The target was a SEL1-like repeat protein from Butyricicoccus. Its binding site lay mostly on helices, where tyrosines and aliphatic side chains offered a surface for packing, accompanied by charged residues and polar loops.

Target sequence: MKHINPGEQFRIPMDAVEDDVEKSGNKRLKTIWEKIQQEQDVDAMEYMSLAYIYGNSGLPASLEKGIGFLHLAAQGGCTTAQHYMADCYAYGIGVPQNIGLACRYYRLSTQDSDDELRETARRQLERLQTY

The starting design, a helical minibinder of 94 residues: MSRTLRRAIEILDEPYDDDDLSAEAYFAKRFLRRFLEVFEDDDELVDAFLEVAENFDPDDFIDAVKKILAEFGMDIDDAKDAYYDYRRRRRRRR

A model of the two together, with the target as the first chain:
């Protein structure tokens, strides 16, 4: 199966995010944004993704930006984010359904033996591979 | 692990029905699942979260979580900060 690079599908408009953070007036969110820019902090990317998905912390709700940050965290090796991206592809959440990519991300997410979601990912792999 | 925590995790990790799954429903369950990780030792908070999970309504879920957090003196940003700090500490130990 050919590897697909989803990075081109999930372009984060960095100037727009900067404006959103400034307009929010939220000091916590500004610190998180700085961690993303300066440290490529994958846990800060996850924080930002949830803030955008629900439009909390003073951000305008945006599923597209939220999934963009989730994908960025997954590319940075966050196994929790890899699992969430797998679910997004498996169920077509904010992206077109893609079972091949779902299975790839589930496999990536299981590489950390201590990940509490590992057993769930294995069950999803078994279910999806029968189709 | 407590009986209540185990039950909440079971509910939140159940396979999804494609007809009922929205982005809001999916991420609401994942959001609560994260908070169970951080607050697993607070029996009263875990009990409250189980009730939200058992009575899951994707239209009201986030508001229900916010209401419970407020009863415990937290807003949603406090809980997100706690999760972020928890994750950073685990990364530093490695």
């Amino acid at each position: 199966m050919k590897h697909i690079n989803p990075g081109e599908q999930f372009r984060i408009p960095m100037d727009a995010v900067e404006d959103d953070v400034e307009k929010s007036g939220n000091k916590r969110l500004k610190t998180i944004w700085e961690k993303i820019q300066q440290e490529q902090d994958v846990d800060a990317m996850e924080y930002m993704s949830l803030a955008y998905i629900y439009g909390n912390s003073g951000l305008p709700a945006s599923l597209e930006k939220g999934i963009g940050f989730l994908h960025l965290a997954a590319q940075g090796g966050c196994t929790t984010a890899q699992h969430y991206m797998a679910d997004c592809y498996a169920y077509g959440i904010g992206v077109p359904q893609n079972i091949g990519l779902a299975c790839r991300y589930y496999r990536l997410s299981t590489q950390d033996s201590d990940d509490e979601l590992r057993e769930t990912a294995r069950r999803q792999l078994e279910r999806l591979q029968t189709y | 692990m407590s009986r209540t925590l185990r039950r909440a995790i079971e509910i939140l990790d159940e396979p999804y029905d494609d007809d009922d799954l929205s982005a809001e429903a999916y991420f609401a369950k994942r959001f609560l699942r994260r908070f169970l990780e951080v607050f697993e030792d607070d029996d009263e908070l875990v009990d409250a979260f189980l009730e939200v999970a058992e009575n899951f309504d994707p239209d009201d879920f986030i508001d229900a979580v916010k209401k419970i957090l407020a009863e415990f003196g937290m807003d949603i940003d406090d809980a997100k900060d706690a999760y972020y700090d928890y994750r950073r500490r685990r990364r530093r130990r490695r």

Two binder helices made most of the initial contacts. Helix 2 lay against target Leu50, Tyr54, Tyr84 and Asp87, while helix 5 met target Arg28, Asp41, Asp43 and Tyr47. Both chains had a Tyr84, and substitutions always refer to the binder. All structures and effects on binding were computed with a model, and none was measured.

The first step paired Leu21Asn with Ile62Leu and was predicted to leave binding about the same. Binder residue 21, in a loop, lost its contact with target Tyr91, and the new leucine in helix 4 only grazed target Tyr54, against which isoleucine had rested. Neither hydrophobic contact appeared to contribute much. The starting sequence remained the working design, the basis for each new step until a variant improved on it.

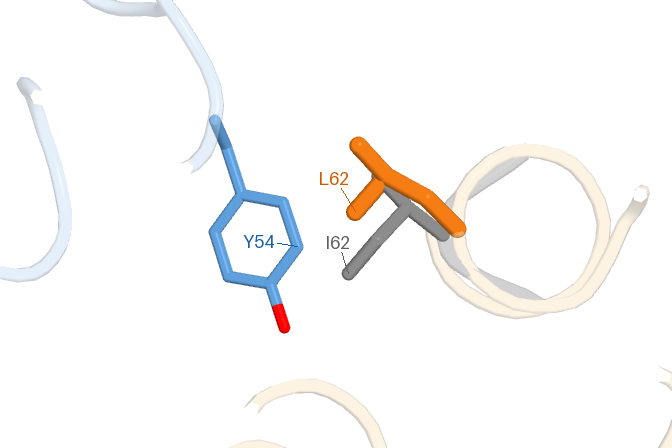
Ile62Leu beside target Tyr54, with the old side chain in gray, the new one in orange and the target in blue. Only one of the repeated predictions is pictured each time, with dashes for its possible hydrogen bonds; the discussion ignores those that don't recur across predictions.

Ala28Asn, Tyr84Phe and Arg91Tyr were together computed to be unfavorable. Binder residue 28 kept its backbone hydrogen bond to target Tyr54. In helix 5, phenylalanine preserved much of the tyrosine's packing but could not hydrogen-bond to target Asp41, and replacing Arg91 removed salt bridges to target Asp41 and Asp43. Poorer pairing with this acidic patch was a plausible cause, although no single substitution could be blamed.

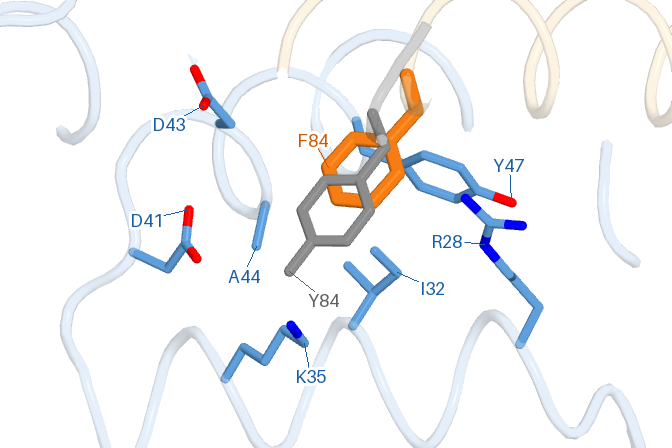
Tyr84Phe among target Ile32, Asp41, Asp43, Ala44 and Tyr47.

The calculation was indifferent to Phe31Tyr with Glu37Asn, both in helix 2. The tyrosine still touched target Leu50, reached target Tyr84 and formed a hydrogen bond to target Glu46, while the asparagine met target Glu116. These additions brought no evident benefit, perhaps because polar groups must give up bonds to water before they can bond to each other.

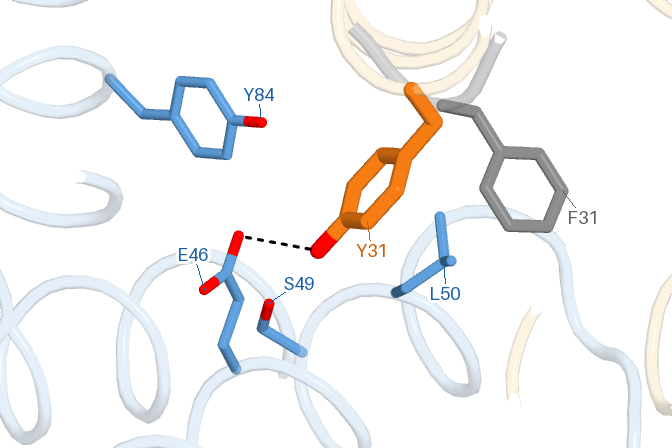
Phe31Tyr with target Glu46, Leu50 and Tyr84.

A variant carrying Ala23Gly and Arg91Ala was predicted to bind more weakly. Glycine lacked the methyl group that had rested on target Leu63, and alanine at binder position 91 could not replace the salt bridges to target Asp41 and Asp43. The lost charge was again a suspect, but so was glycine, which tends to destabilize helices.

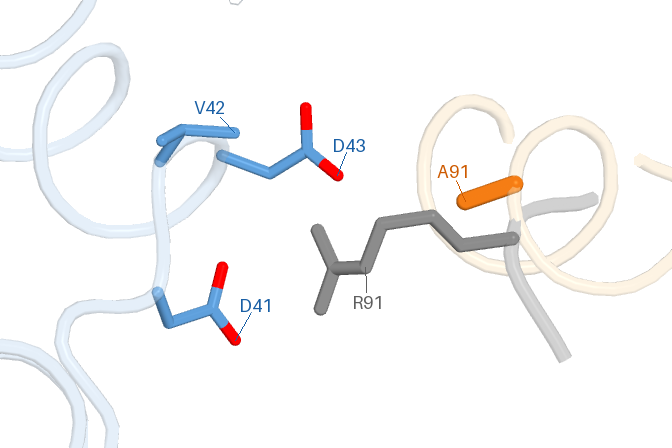
Arg91Ala near target Asp41, Val42 and Asp43.

In the fifth step, Arg33Trp and Asp81Val were predicted to weaken binding greatly. Binder Asp81 had linked two target side chains, forming a salt bridge with Arg28 and a hydrogen bond with Tyr47. Valine still touched the arginine but could make neither bond. Since the tryptophan gained contact with target Glu116, the missing carboxylate seemed the likelier cause.

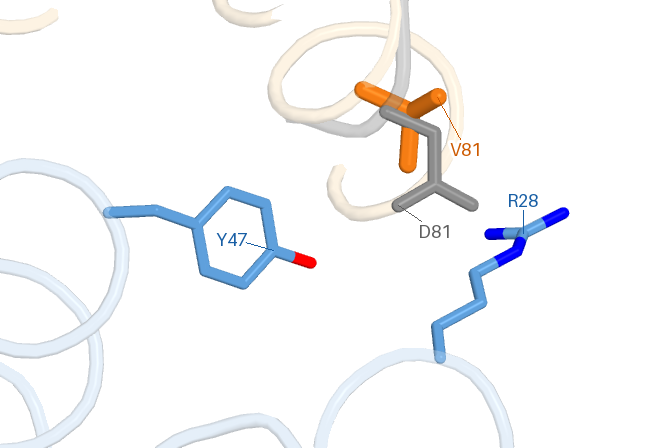
Asp81Val with target Arg28 and Tyr47.

Leu21Tyr, Phe31His and Arg34Asp were computed to be roughly neutral as a group. The tyrosine found no lasting partner, while the histidine stayed on target Leu50 and hydrogen-bonded to target Tyr54. Aspartate at binder position 34 kept a hydrogen bond to target Tyr84 but put a negative charge beside target Glu46, where there had been a salt bridge. Either that bridge was worth little or gains elsewhere offset its loss.

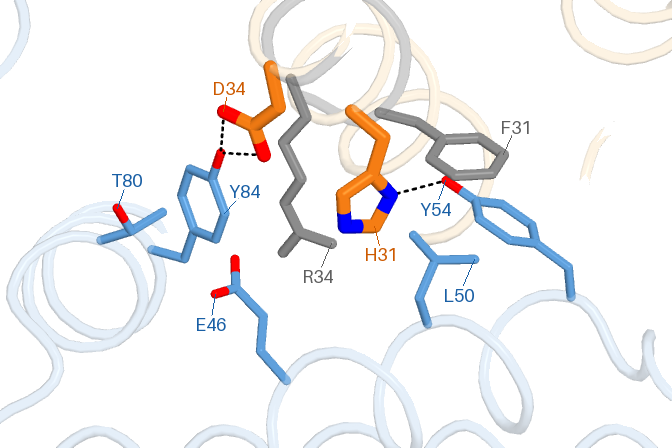
Arg34Asp and Phe31His with target Glu46, Leu50, Tyr54 and Tyr84.

The combination of Tyr16Val and Tyr84Lys was strongly disfavored by the calculation. Valine maintained the binder loop's contact with target Tyr91 and added a backbone hydrogen bond. Lysine, however, gave up the ring's packing against target Ile32, Asp43, Ala44 and Tyr47 and its bond to target Asp41, and brought a positive charge close to target Lys35. Binder Lys80 also lost its hydrogen bonds. Despite the nearby acids, this part of the site appeared to suit a broad ring better than a flexible cation.

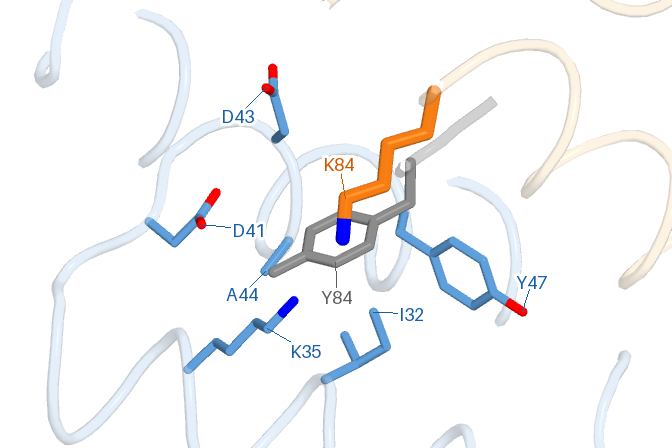
Tyr84Lys among target Ile32, Lys35, Asp41, Asp43 and Tyr47.

Ile9Leu, Leu21Val and Asp42Asn produced no appreciable change in predicted binding. The leucine in helix 1 only brushed target Glu116, the valine lay against target Tyr91 and Ile93, and binder residue 42 had no stable contact in either form. Such conservative changes at or beyond the rim of the interface seemed easily accommodated.

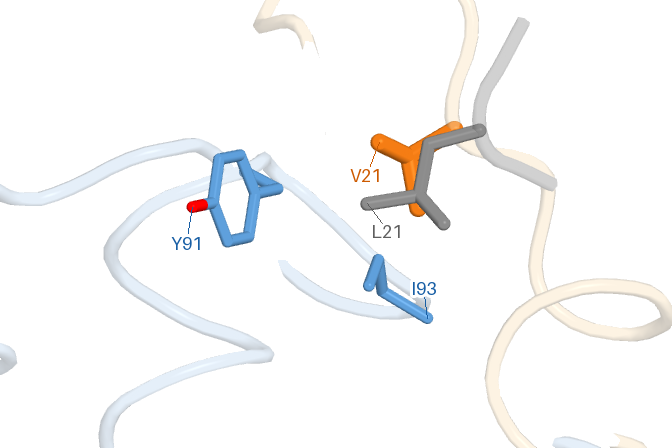
Leu21Val beside target Tyr91 and Ile93.

With Arg34His, Glu37His and Arg91Lys, the binder was predicted to bind about as tightly as the working design. Its His34 lacked the salt bridge to target Glu46 but lay against target Thr80, Tyr84 and Leu117, while its His37 scarcely reached target Asp114. Lysine retained the salt bridge to target Asp43, which tyrosine and alanine had both lost, suggesting that either cation could serve at position 91.

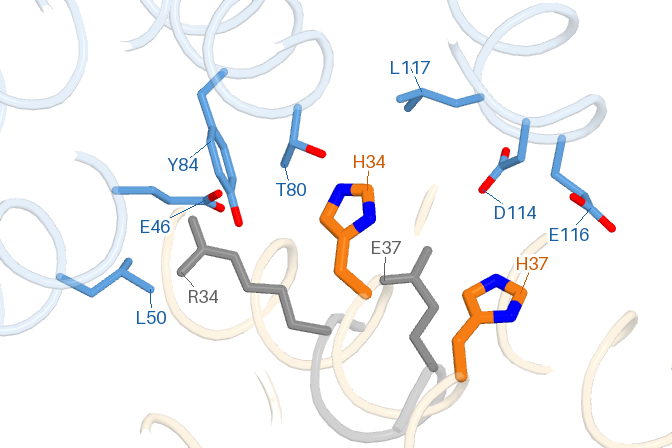
Arg34His and Glu37His with target Glu46, Thr80, Tyr84, Asp114 and Leu117.

The tenth step combined Tyr26Asn, Arg34His and Lys80Val and was computed to be highly unfavorable. The short asparagine still touched target Ile93 but no longer bonded to target Asp87. Valine kept contact with target Tyr47 but had no amino group to bond to Asn56 and Ser57 in the target's loop. Because histidine at binder position 34 had just been tolerated, the cost probably arose at position 26, position 80 or both.

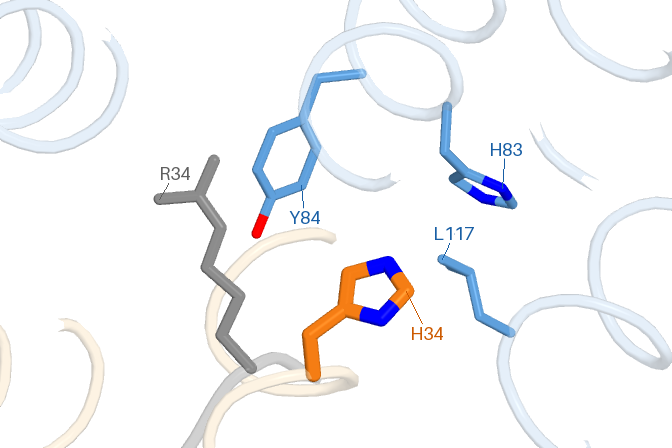
Arg34His near target His83, Tyr84 and Leu117, with the old binder superimposed on the new pose.

Much weaker binding was predicted for Leu21Val, Arg34Lys and Tyr84Met. The valine had appeared earlier without evident harm, and the lysine preserved the salt bridge to target Glu46. Methionine touched only target Asp43, abandoning the rest of the surface that the tyrosine had covered, and binder Asp81 lost its bond to target Tyr47. Hydrophobicity alone thus seemed insufficient at binder position 84 without the flat shape of a ring.

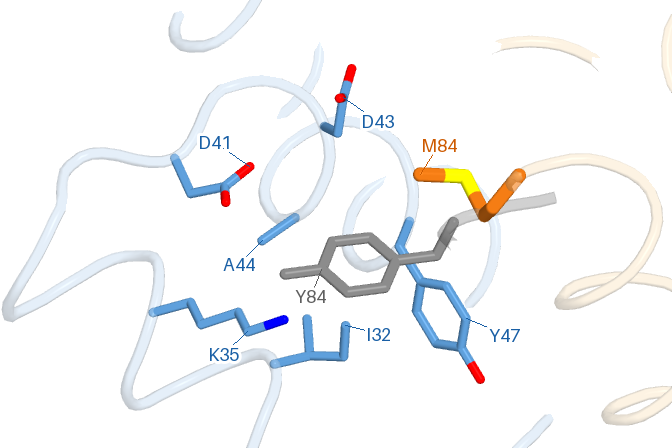
Tyr84Met among target Ile32, Asp41, Asp43, Ala44 and Tyr47.

Phe31Arg with Ile62Glu was neither favored nor disfavored by the calculation. The arginine left target Leu50 to lie against target Tyr54 and hydrogen-bond to target Asn56, and the glutamate kept isoleucine's contact with that same tyrosine. Both positions accepted charge in this pairing, possibly because long side chains can pack through their methylene groups while their tips remain solvated.

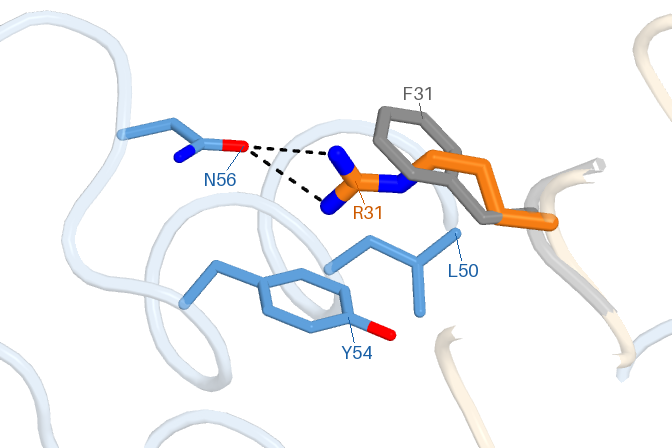
Phe31Arg with target Leu50, Tyr54 and Asn56.

Next, Tyr26Lys, Arg33Phe and Lys80Arg were predicted to weaken binding severely. Binder residue 26 again lost its hydrogen bond to target Asp87, and its new positive charge formed no salt bridge there. The phenylalanine found no steady partner. Arginine conserved the charge at binder position 80 but settled against target Tyr47, Leu50 and Ala51 without bonding to target Asn56 or Ser57. The placement of the hydrogen-bond donors may have mattered more than charge alone.

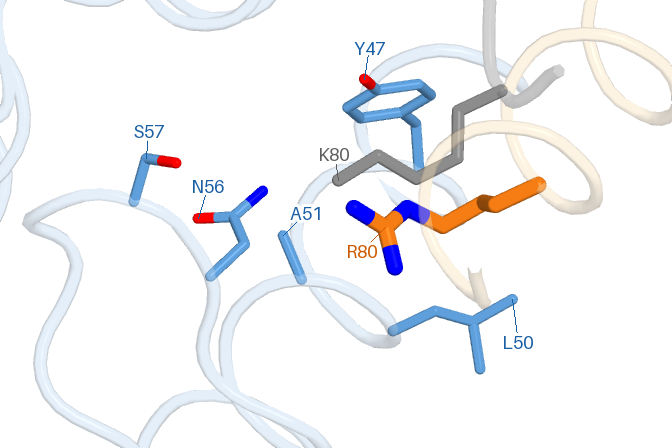
Lys80Arg with target Tyr47, Leu50, Ala51, Asn56 and Ser57.

A design bearing Tyr26Phe, Arg33Lys and Asp77His was predicted to bind far more weakly. Phenylalanine still rested on target Asp87 and Ile93 but lacked the hydroxyl to bond to the acid, and the lysine made only glancing contacts. Histidine gave up the aspartate's hydrogen bonds to target Asn26 and Ser57. All three replacements of binder Tyr26 had now accompanied large losses, which implicated its hydroxyl, although each had come with a disruption in helix 5 that could also have been responsible.

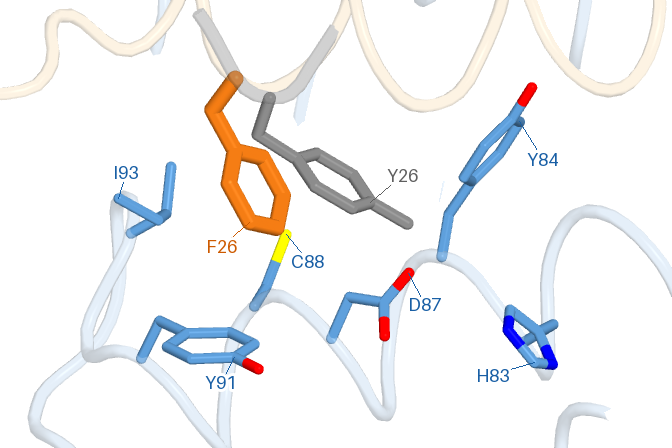
Tyr26Phe beside target Asp87, Tyr91 and Ile93.

In the fifteenth step, Phe31Trp and Ile62Tyr were predicted to strengthen binding. The larger indole kept contact with target Leu50 and extended to target Glu46. The tyrosine lay against target Tyr54 and added a hydrogen bond to target Asn56, although binder Lys80 lost its own bond to that residue. Broader aromatic packing plausibly outweighed a few lost polar contacts in helix 5, but the two contributions could not be separated. Both substitutions entered the working design.

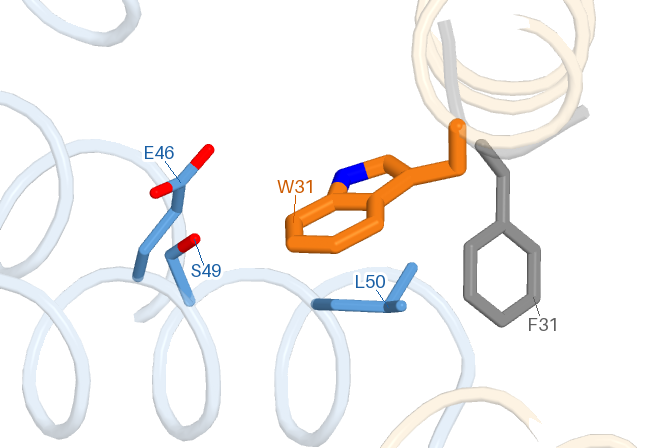
Phe31Trp with target Glu46, Ser49 and Leu50.

On this new background, Asp13Asn, Leu21Val and Arg88Gln were computed to be favorable. Aspartate in helix 1 had hardly touched target Glu116, whereas neutral asparagine hydrogen-bonded to it and contacted target Leu117. Binder Arg33 and Arg34 also gained salt bridges to that glutamate. In helix 5, Arg88 had paired with target Glu39 and Asp41 but sat close to target Lys35, and glutamine exchanged this arrangement for hydrogen bonds to target Asp41 and Asp43. Binder residue 21 had no stable contact before or after. Relief of like-charge repulsion at one or both sites was a reasonable explanation, and all three substitutions were carried forward.

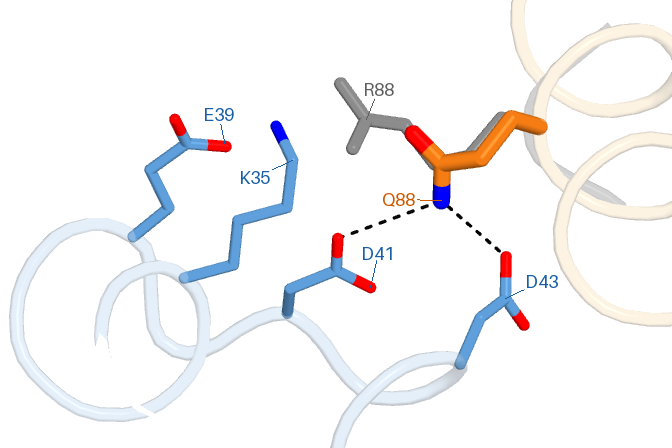
Arg88Gln among target Lys35, Glu39, Asp41 and Asp43.

Asp47Glu with Tyr84Phe left predicted binding essentially unchanged, and the pair was not adopted. Binder residue 47, in helix 3, stayed out of the interface. Phenylalanine lost the hydrogen bond to target Asp41 but kept all the packing against target Ile32, Lys35, Asp43, Ala44 and Tyr47. Set beside the lysine and methionine variants, this suggested that the ring mattered more than its hydroxyl. It also pointed toward the other substitutions as the source of the loss in the second step, though the background had since changed.

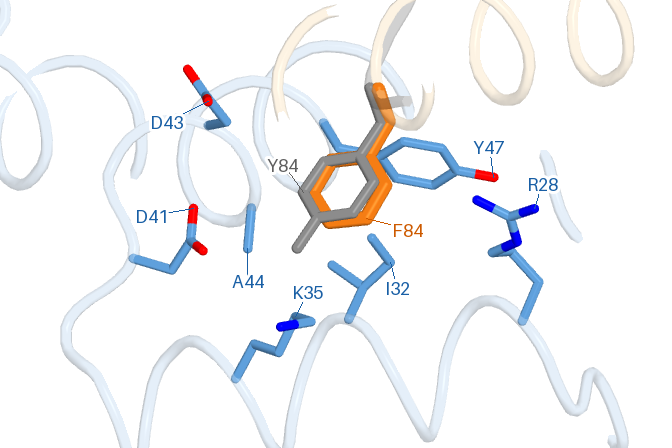
Tyr84Phe with target Ile32, Lys35, Asp41, Asp43, Ala44 and Tyr47.

Phe27Tyr, Trp31Tyr and Tyr62Lys were heavily disfavored by the calculation. Binder Phe27 had nestled among target Ile53, Tyr54, Leu70 and Cys88, and tyrosine retained only the isoleucine contact, probably because a hydroxyl was ill suited to this largely nonpolar pocket. Binder residue 31 also lost contact with target Glu46, and residue 62 lost its bond to target Asn56. Those two positions had tolerated varied side chains, making Phe27Tyr the leading suspect, but undoing their earlier gain could have contributed.

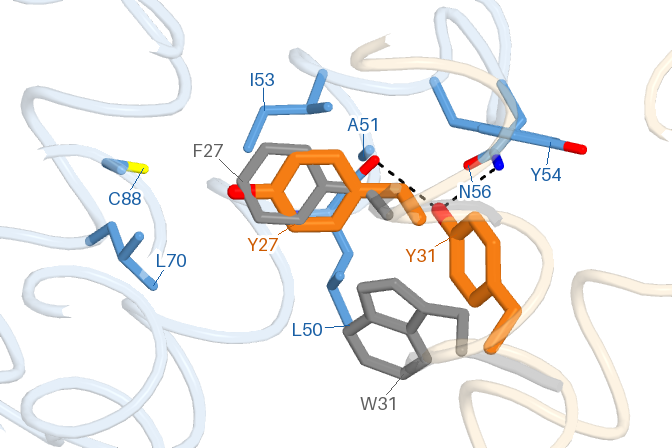
Phe27Tyr and Trp31Tyr with target Leu50, Ile53, Tyr54, Leu70 and Cys88.

The best design overall was the working design from the sixteenth step. It carried Asp13Asn, Leu21Val, Phe31Trp, Ile62Tyr and Arg88Gln, had a confidently modelled interface, and was predicted to bind far more tightly than the starting design.

Final sequence: MSRTLRRAIEILNEPYDDDDVSAEAYFAKRWLRRFLEVFEDDDELVDAFLEVAENFDPDDFYDAVKKILAEFGMDIDDAKDAYYDYRQRRRRRR

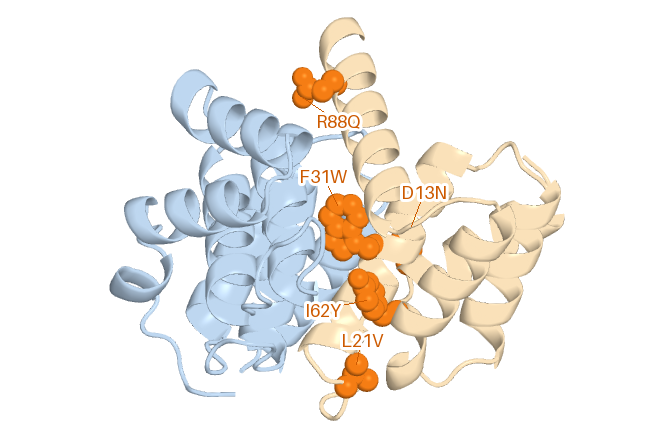
The whole final complex, with the target in pale blue, the binder in pale orange and the side chains that differ from the start as orange spheres.

Taken together, the predictions favored a binder with two aromatic anchors: phenylalanine at position 27, in the pocket around target Ile53 and Leu70, and tyrosine or phenylalanine at position 84, against target Ile32 and Tyr47. Around these they favored well-placed polar groups, with binder Tyr26 bonded to target Asp87, binder Asp77 and Lys80 to the target loop bearing Ser57, and binder Asp81 to target Arg28 and Tyr47, along with a cation at position 91 facing target Asp43. The predicted gains came with large aromatics at binder positions 31 and 62 and with neutral amides at 13 and 88, where charged side chains had lain near like charges. Binder positions 21, 34 and 37 were comparatively permissive. Since substitutions were always made in groups, these assignments remained inferences. On that evidence, the changes to avoid were a hydroxyl on the ring at position 27, a flexible chain at position 84, and replacements that kept the size or charge of residues 26, 77, 80 or 81 while sacrificing their hydrogen bonds.